Side-chain variants of a minibinder against 6-pyruvoyl tetrahydrobiopterin synthase

The target was 6-pyruvoyl tetrahydrobiopterin synthase from Pyrodictiaceae.

Target sequence: MMPFGVCVSVWISAALRVESLGGSAAALHGHDYRVRVCVEGPLGADNTVIDHYVLERFLGECVRSLDHVYLNEVLGVKDATAELLVREVYKCLDSKLSKLASTSHDLQLVFVEACTATGYCSYYRNDVRFYAGE

Starting binder sequence: LSESQKKEVKRLFKDAAKEWGFSGPSMQQTIKNVVKSAIKKGVDEFLKDDKEGSSAKKLLHIAKENPKDVKEFLN

A model of the two together, with the target as the first chain:
């Protein structure tokens, strides 16, 4: 029941700094991030895990407040990192998918990942969690 | 802004985007939003940890001296 997955992605850009690290990391800098979410589950009656337009819309909604921003200010933190970025997106998607799963079939939010254009990636995953119909 | 300053702002804008590793069209809006935030909150505090001579720091110093002009030029 777990062998199928769907991933969607979107590009955002943000500025940030990690003050606690000092050096160049404490200086203001910015990245384009490809933010990607993967969900897994069985095929539904339509032979899909989830409608990819729905997943794309959820991802877009979850990143909207994080795009074109100074992340430290938006997150209210001294040290803004890609790790915190993906965790925020994960929490938002987790909430949306939990509501969806209560009206459909089992889904698992596998991870949210953010990669810079230069290939540096951070991700957040929870332990194994299944939505609805466990 | 003088024509010389406009040329310098355009150059620094491009160089700051490169320093930050941005690519593609969305970088311009992010840099504009950073500049506007720095003008609102105070450029010196915003840049206290930044590398001397960086293009971002130079750009924001021009914005500090010419806040209305730089905001208008970036729109």
């Amino acid at each position: 029941m777990m062998p199928f997955g769907v991933c969607v992605s979107v590009w955002i850009s943000a500025a940030l700094r990690v003050e606690s690290l000092g050096g160049s990391a404490a200086a203001l800098h910015g990245h384009d991030y490809r933010v990607r979410v993967c969900v897994e589950g069985p095929l539904g009656a339509d032979n899909t895990v989830i409608d990819h337009y729905v997943l794309e819309r959820f991802l877009g909604e979850c990143v909207r407040s994080l795009d074109h921003v100074y992340l430290n200010e938006v997150l209210g933190v001294k040290d803004a990192t890609a790790e915190l970025l993906v965790r925020e997106v994960y929490k938002c998607l987790d909430s949306k998918l939990s509501k969806l799963a209560s009206t459909s079939h089992d889904l698992q939010l596998v991870f949210v990942e953010a990669c810079t254009a230069t290939g540096y990636c951070s991700y957040y995953r929870n332990d194994v969690r299944f939505y609805a119909g466990e | 802004l003088s024509e010389s300053q406009k040329k310098e702002v355009k150059r620094l804008f491009k160089d700051a985007a490169k320093e930050w590793g941005f690519s593609g069209p969305s970088m311009q809006q992010t840099i504009k939003n950073v500049v506007k935030s720095a003008i609102k909150k105070g450029v010196d505090e915003f840049l206290k940890d930044d590398k001397e001579g960086s293009s971002a720091k130079k750009l924001l110093h021009i914005a500090k001296e010419n806040p209305k002009d730089v905001k208008e030029f970036l729109n």

All structures and outcomes described here were computed rather than measured, and remain unverified predictions.

The first step introduced serine in place of Gln29, in the binder's second helix, and the result was a decline in predicted binding. Glutamine had rested against His68 in a target loop, whereas the serine variant could not be placed reliably on the target. Serine was probably too short to preserve that contact, and the starting design remained the parent sequence.

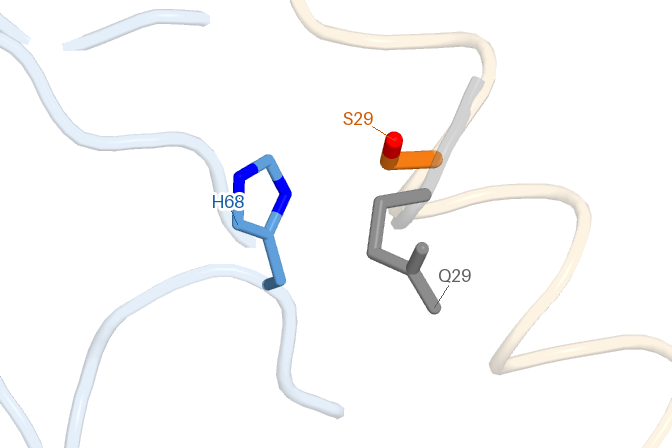
Serine in place of Gln29 near target His68, with the old side chain in gray, the new one in orange and target residues in blue. Here and below, any dashes link polar atoms that lie close in one sampled model; the discussion ignores those that don't recur across predictions.

Carrying glutamate in place of Asp49, in the third helix, the binder was predicted to be little different from the parent sequence. Aspartate had lain close to the like charge of target Glu19. Glutamate kept that charge and only grazed target Glu19, Ala26 and Ala27, while binder Ser23 lost a hydrogen bond to target Asp32. The edit was not kept.

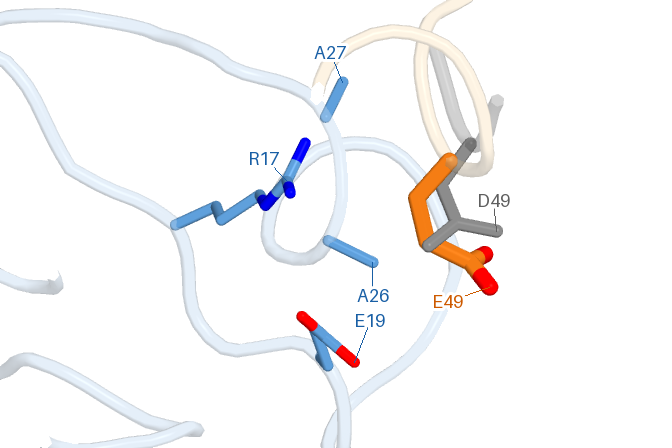
Glutamate in place of Asp49, with target Arg17, Glu19, Ala26 and Ala27.

The binder with isoleucine in place of Trp20, in the first helix, was expected to bind less avidly than the parent sequence. Tryptophan had lain across target Leu28, His29 and Gly30 and hydrogen-bonded to the Leu28 backbone. Isoleucine has neither the broad ring nor its hydrogen-bond donor, which may explain why no dependable complex emerged. Tryptophan was retained.

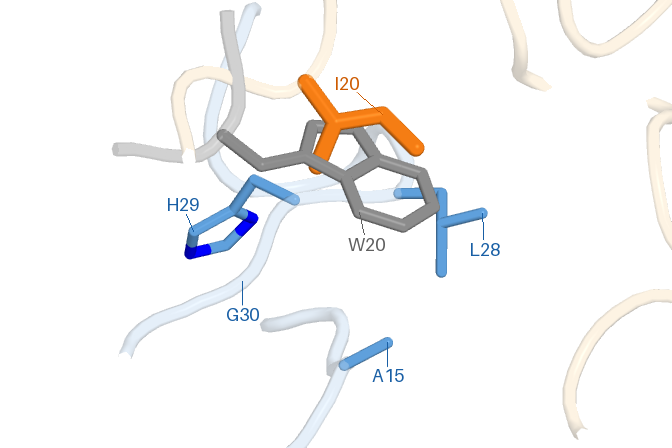
Isoleucine in place of Trp20, with target Ala15, Leu28, His29 and Gly30.

The model estimated that glutamate in place of Phe46, in the third helix, diminished binding. Phenylalanine had covered target Leu28 and Tyr70, while its backbone hydrogen-bonded to target Arg17. The variant's position on the target was uncertain, but a carboxylate would plausibly be a poor partner for that largely nonpolar patch. The edit was discarded.

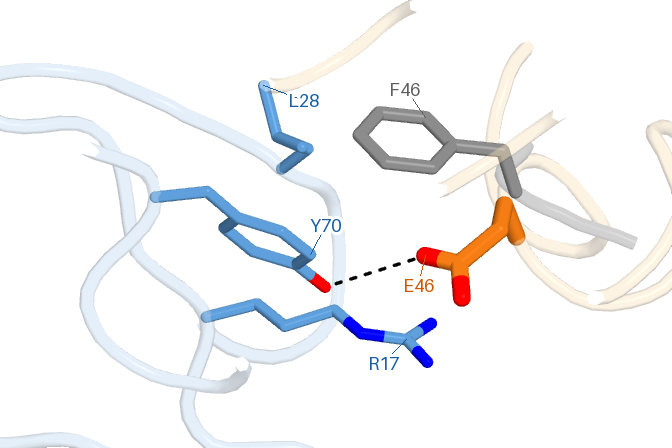
Glutamate in place of Phe46, with target Arg17, Leu28 and Tyr70.

With serine in place of Phe22, in the loop after the first helix, modelled binding was better. The ring's contacts with target Ala14, Gly30 and His31 gave way to a hydrogen bond with target Asp32, although binder Ser23 lost one to the same residue. Binder Ser26 gained hydrogen bonds to target Ser13, and binder Met27 settled against it. Removing the bulky ring may have let the second helix sit more closely on the target strand. This variant became the parent sequence.

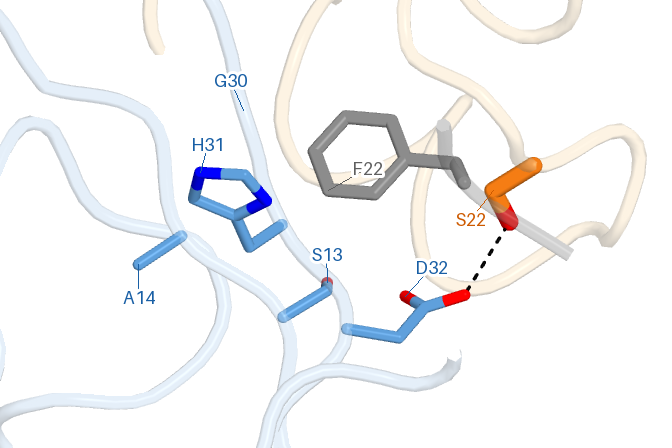
Serine in place of Phe22, with target Ser13, Ala14, Gly30, His31 and Asp32.

Introducing isoleucine in place of Leu60, in the fourth helix, gave no appreciable shift in predicted binding. Both isomers merely brushed target Leu28. Elsewhere, binder Glu45 gained packing and a hydrogen bond with target Tyr70, and binder Phe46 met target Leu28, but these additions brought no evident benefit. Leucine stayed.

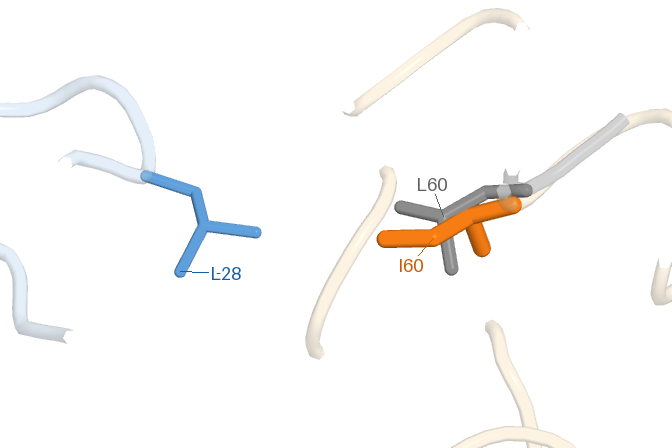
Isoleucine in place of Leu60, beside target Leu28.

Carrying threonine in place of Ser37, in the second helix, the binder was predicted to roughly match the parent sequence. Serine had hydrogen-bonded to Glu73 in a target helix, which threonine scarcely reached. That bond therefore seemed to contribute little, and the edit was not carried forward.

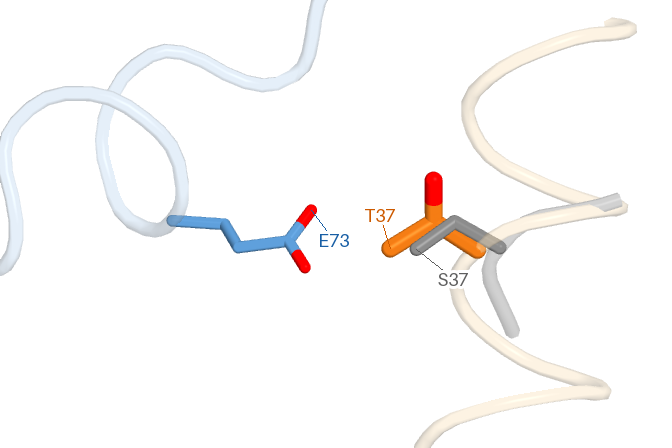
Threonine in place of Ser37, beside target Glu73.

The binder with glutamate in place of Asp49, now tried alongside Ser22, was expected to bind about as avidly as the parent sequence. Aspartate had made only glancing contact with target Ala27, while the longer glutamate leaned on target Ala26. This small contact apparently added little, and aspartate was again retained.

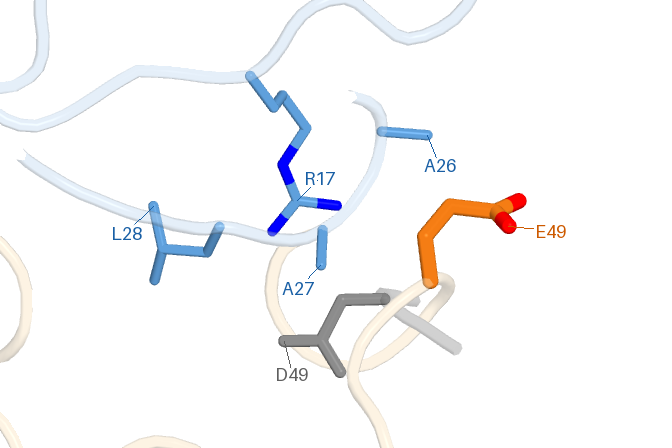
Glutamate in place of Asp49, with target Arg17, Ala26, Ala27 and Leu28.

At the next step, the model estimated that tyrosine in place of Thr30, in the second helix, greatly diminished binding. Threonine had hydrogen-bonded to target His68 and to both the backbone and side chain of target Ser13, while nestling against target Ala14, Ala15 and His68. The variant had no trustworthy bound arrangement, probably because so snug a site could not accommodate an aromatic ring. It was set aside.

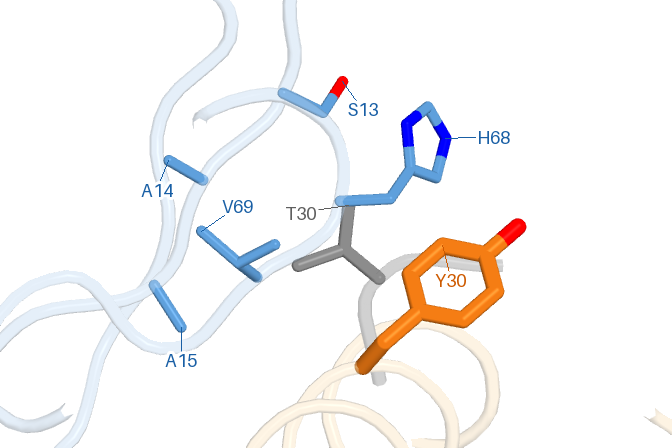
Tyrosine in place of Thr30, with target Ser13, Ala14, Ala15, His68 and Val69.

With leucine in place of Ser37, computed binding was far better. The hydrogen bond to target Glu73 was exchanged for packing against target Tyr70 and Glu73, and binder Val34 came into contact with target Leu28. Since threonine had made no real difference here, the gain plausibly came from a nonpolar side chain long enough to reach the tyrosine ring. Leu37 joined Ser22 in the parent sequence.

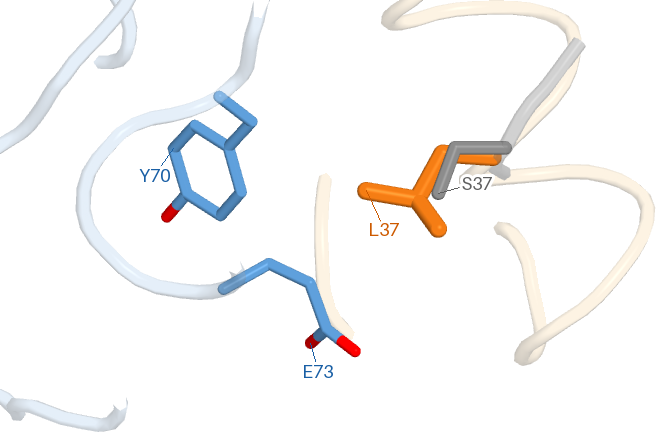
Leucine in place of Ser37, with target Tyr70 and Glu73.

Introducing serine in place of Met27, in the second helix, brought a steep decline in predicted binding. Methionine had stretched over target Ser13, Gly30 and His31. Serine instead hydrogen-bonded to target Asp32, while binder Trp20 lost its packing against target Leu28 and binder Ser26 lost a hydrogen bond to target Ser13. The new polar contact apparently could not replace a long side chain that also supported neighbouring contacts, so methionine stayed.

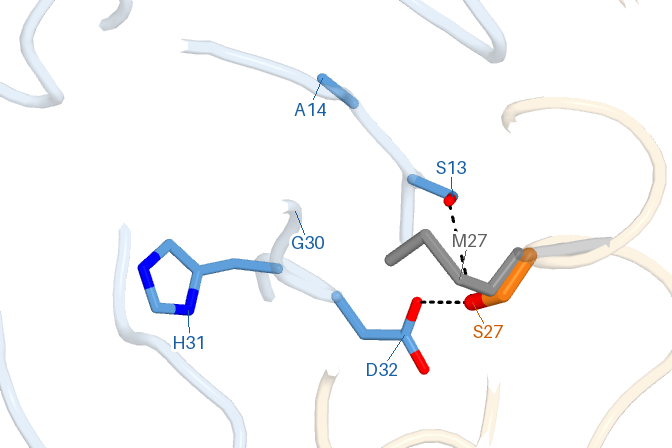
Serine in place of Met27, with target Ser13, Ala14, Gly30, His31 and Asp32.

Carrying methionine in place of Ala56, in the fourth helix, the design was modelled to bind much like the parent sequence. Alanine had made no consistent contact with the target. Methionine reached target Leu28, but binder Val34 lost its hold on that residue, suggesting that one contact had simply replaced another. The edit was not adopted.

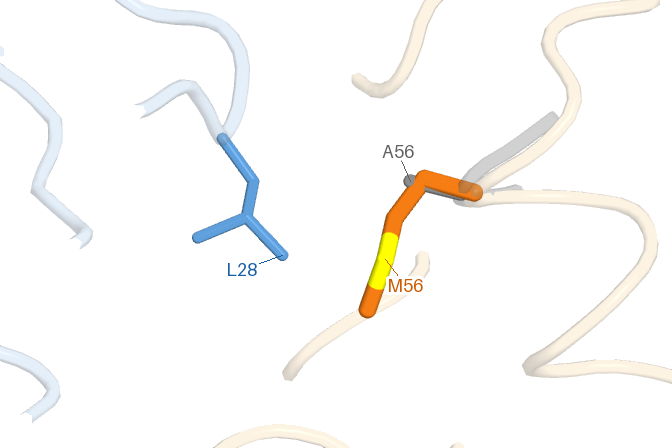
Methionine in place of Ala56, beside target Leu28.

The binder with aspartate in place of Val34, in the second helix, was expected to bind far less avidly than the parent sequence. Valine had made a hydrophobic contact with target Leu28, and the variant could not be positioned with any certainty. The cost of stripping water from a charge in these nonpolar surroundings was a likely cause. Valine was kept.

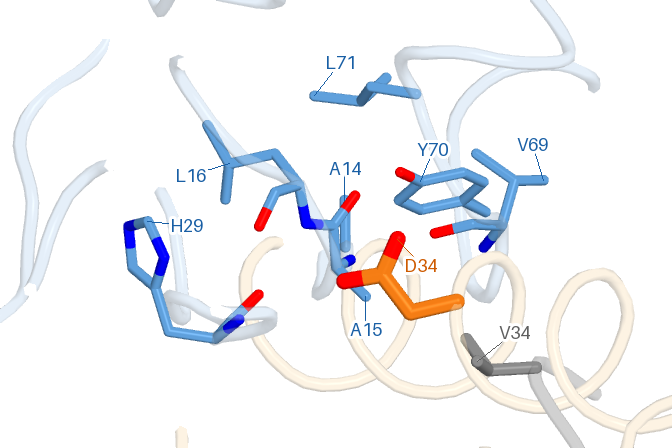
Aspartate in place of Val34, laid onto the parent sequence's pose, with target Ala14, Ala15, Leu16, His29, Val69, Tyr70 and Leu71.

The model estimated that leucine in place of Trp20 diminished binding. Tryptophan had spanned target Ala15, Leu28, His29 and Gly30, whereas leucine packed only against His29 and formed a backbone-to-backbone hydrogen bond with Gly30. Binder Met27 and Val34 also parted from target Ser13 and Leu28, respectively, and the backbone of binder Lys48 lost its hydrogen bond to target Arg17. Together with the isoleucine result, this suggested that hydrophobicity could not substitute for the ring's breadth. Tryptophan remained.

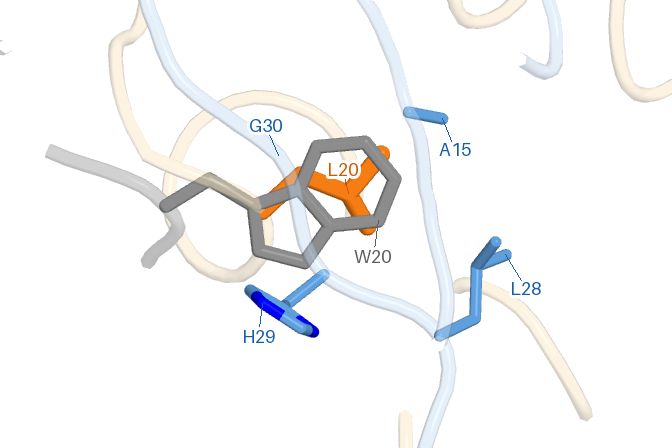
Leucine in place of Trp20, with target Ala15, Leu28, His29 and Gly30.

With alanine in place of Asp50, in the loop after the third helix, predicted binding was better. Aspartate had formed a salt bridge with target Arg17 and a hydrogen bond to the backbone of target Leu28, which alanine only skimmed. Binder Asp49 took over both partners, gaining packing and a salt bridge with Arg17 and a backbone-to-backbone hydrogen bond with Leu28. The backbones of binder Phe46 and Lys48 lost their bonds to Arg17, so the contacts alone did not clearly explain the gain, though relief of crowding between adjacent acids may have helped. The edit entered the parent sequence.

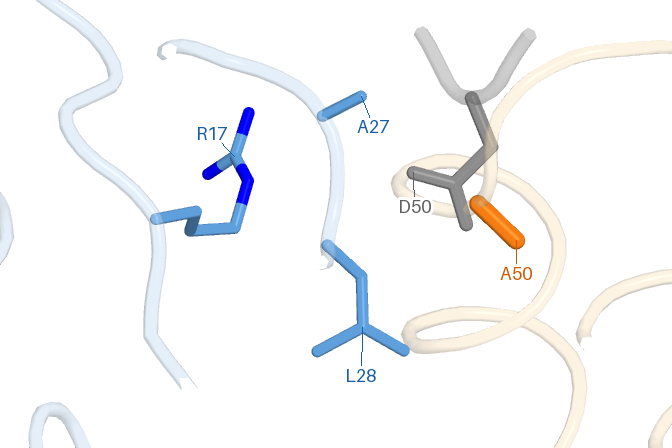
Alanine in place of Asp50, with target Arg17, Ala27 and Leu28.

Introducing arginine in place of Lys51, in the same loop, produced essentially no shift in computed binding. Lysine had lightly touched target Ala27, while arginine lay against target Ser24. The exchange preserved the positive charge at what appeared to be a peripheral position, and it was not kept.

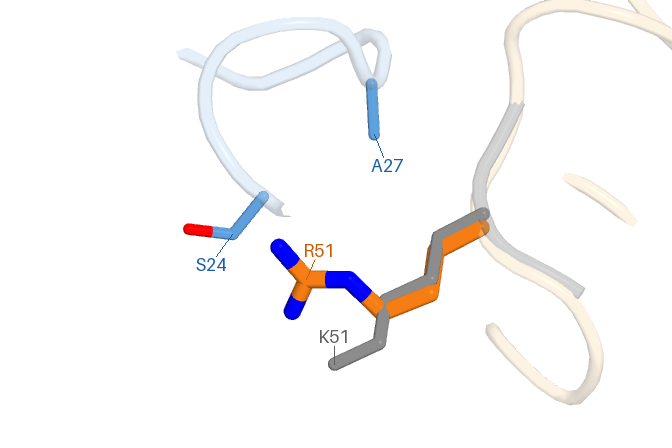
Arginine in place of Lys51, with target Ser24 and Ala27.

The best design of the series carried serine in place of Phe22, leucine in place of Ser37 and alanine in place of Asp50. It was predicted to bind far better than the starting design, and its interface was modelled with confidence.

Final binder sequence: LSESQKKEVKRLFKDAAKEWGSSGPSMQQTIKNVVKLAIKKGVDEFLKDAKEGSSAKKLLHIAKENPKDVKEFLN

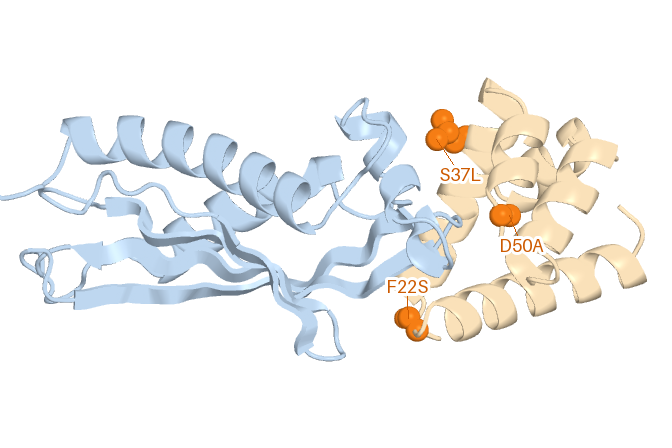
The whole final complex, with the target in pale blue, the binder in pale orange and the side chains of binder Ser22, Leu37 and Ala50 as orange spheres.

The predictions favored an interface carried mainly by the binder's second helix. Its preferred side chains were a long, nonpolar Met27 over target Ser13, Gly30 and His31, Gln29 against target His68, and a small, hydrogen-bonding Thr30 between target Ser13 and His68. Further along, they favored hydrophobic Val34 and Leu37 against target Leu28 and Tyr70, respectively. Hydrogen bonds from binder Ser26 and Asn33 and a salt bridge from binder Lys41 to target Glu73 accompanied these, although those positions were never varied.

Beyond that helix, the predictions favored aromatic rings at binder positions 20 and 46, a small polar residue at 22 facing target Asp32, and alanine at 50, with Asp49 left to pair with target Arg17. The edits tried at binder positions 49, 51, 56 and 60 made little predicted difference. The changes to avoid, according to the model, were smaller side chains at 20, 27 or 29, bulky rings at 22 or 30, and negative charge at 34 or 46.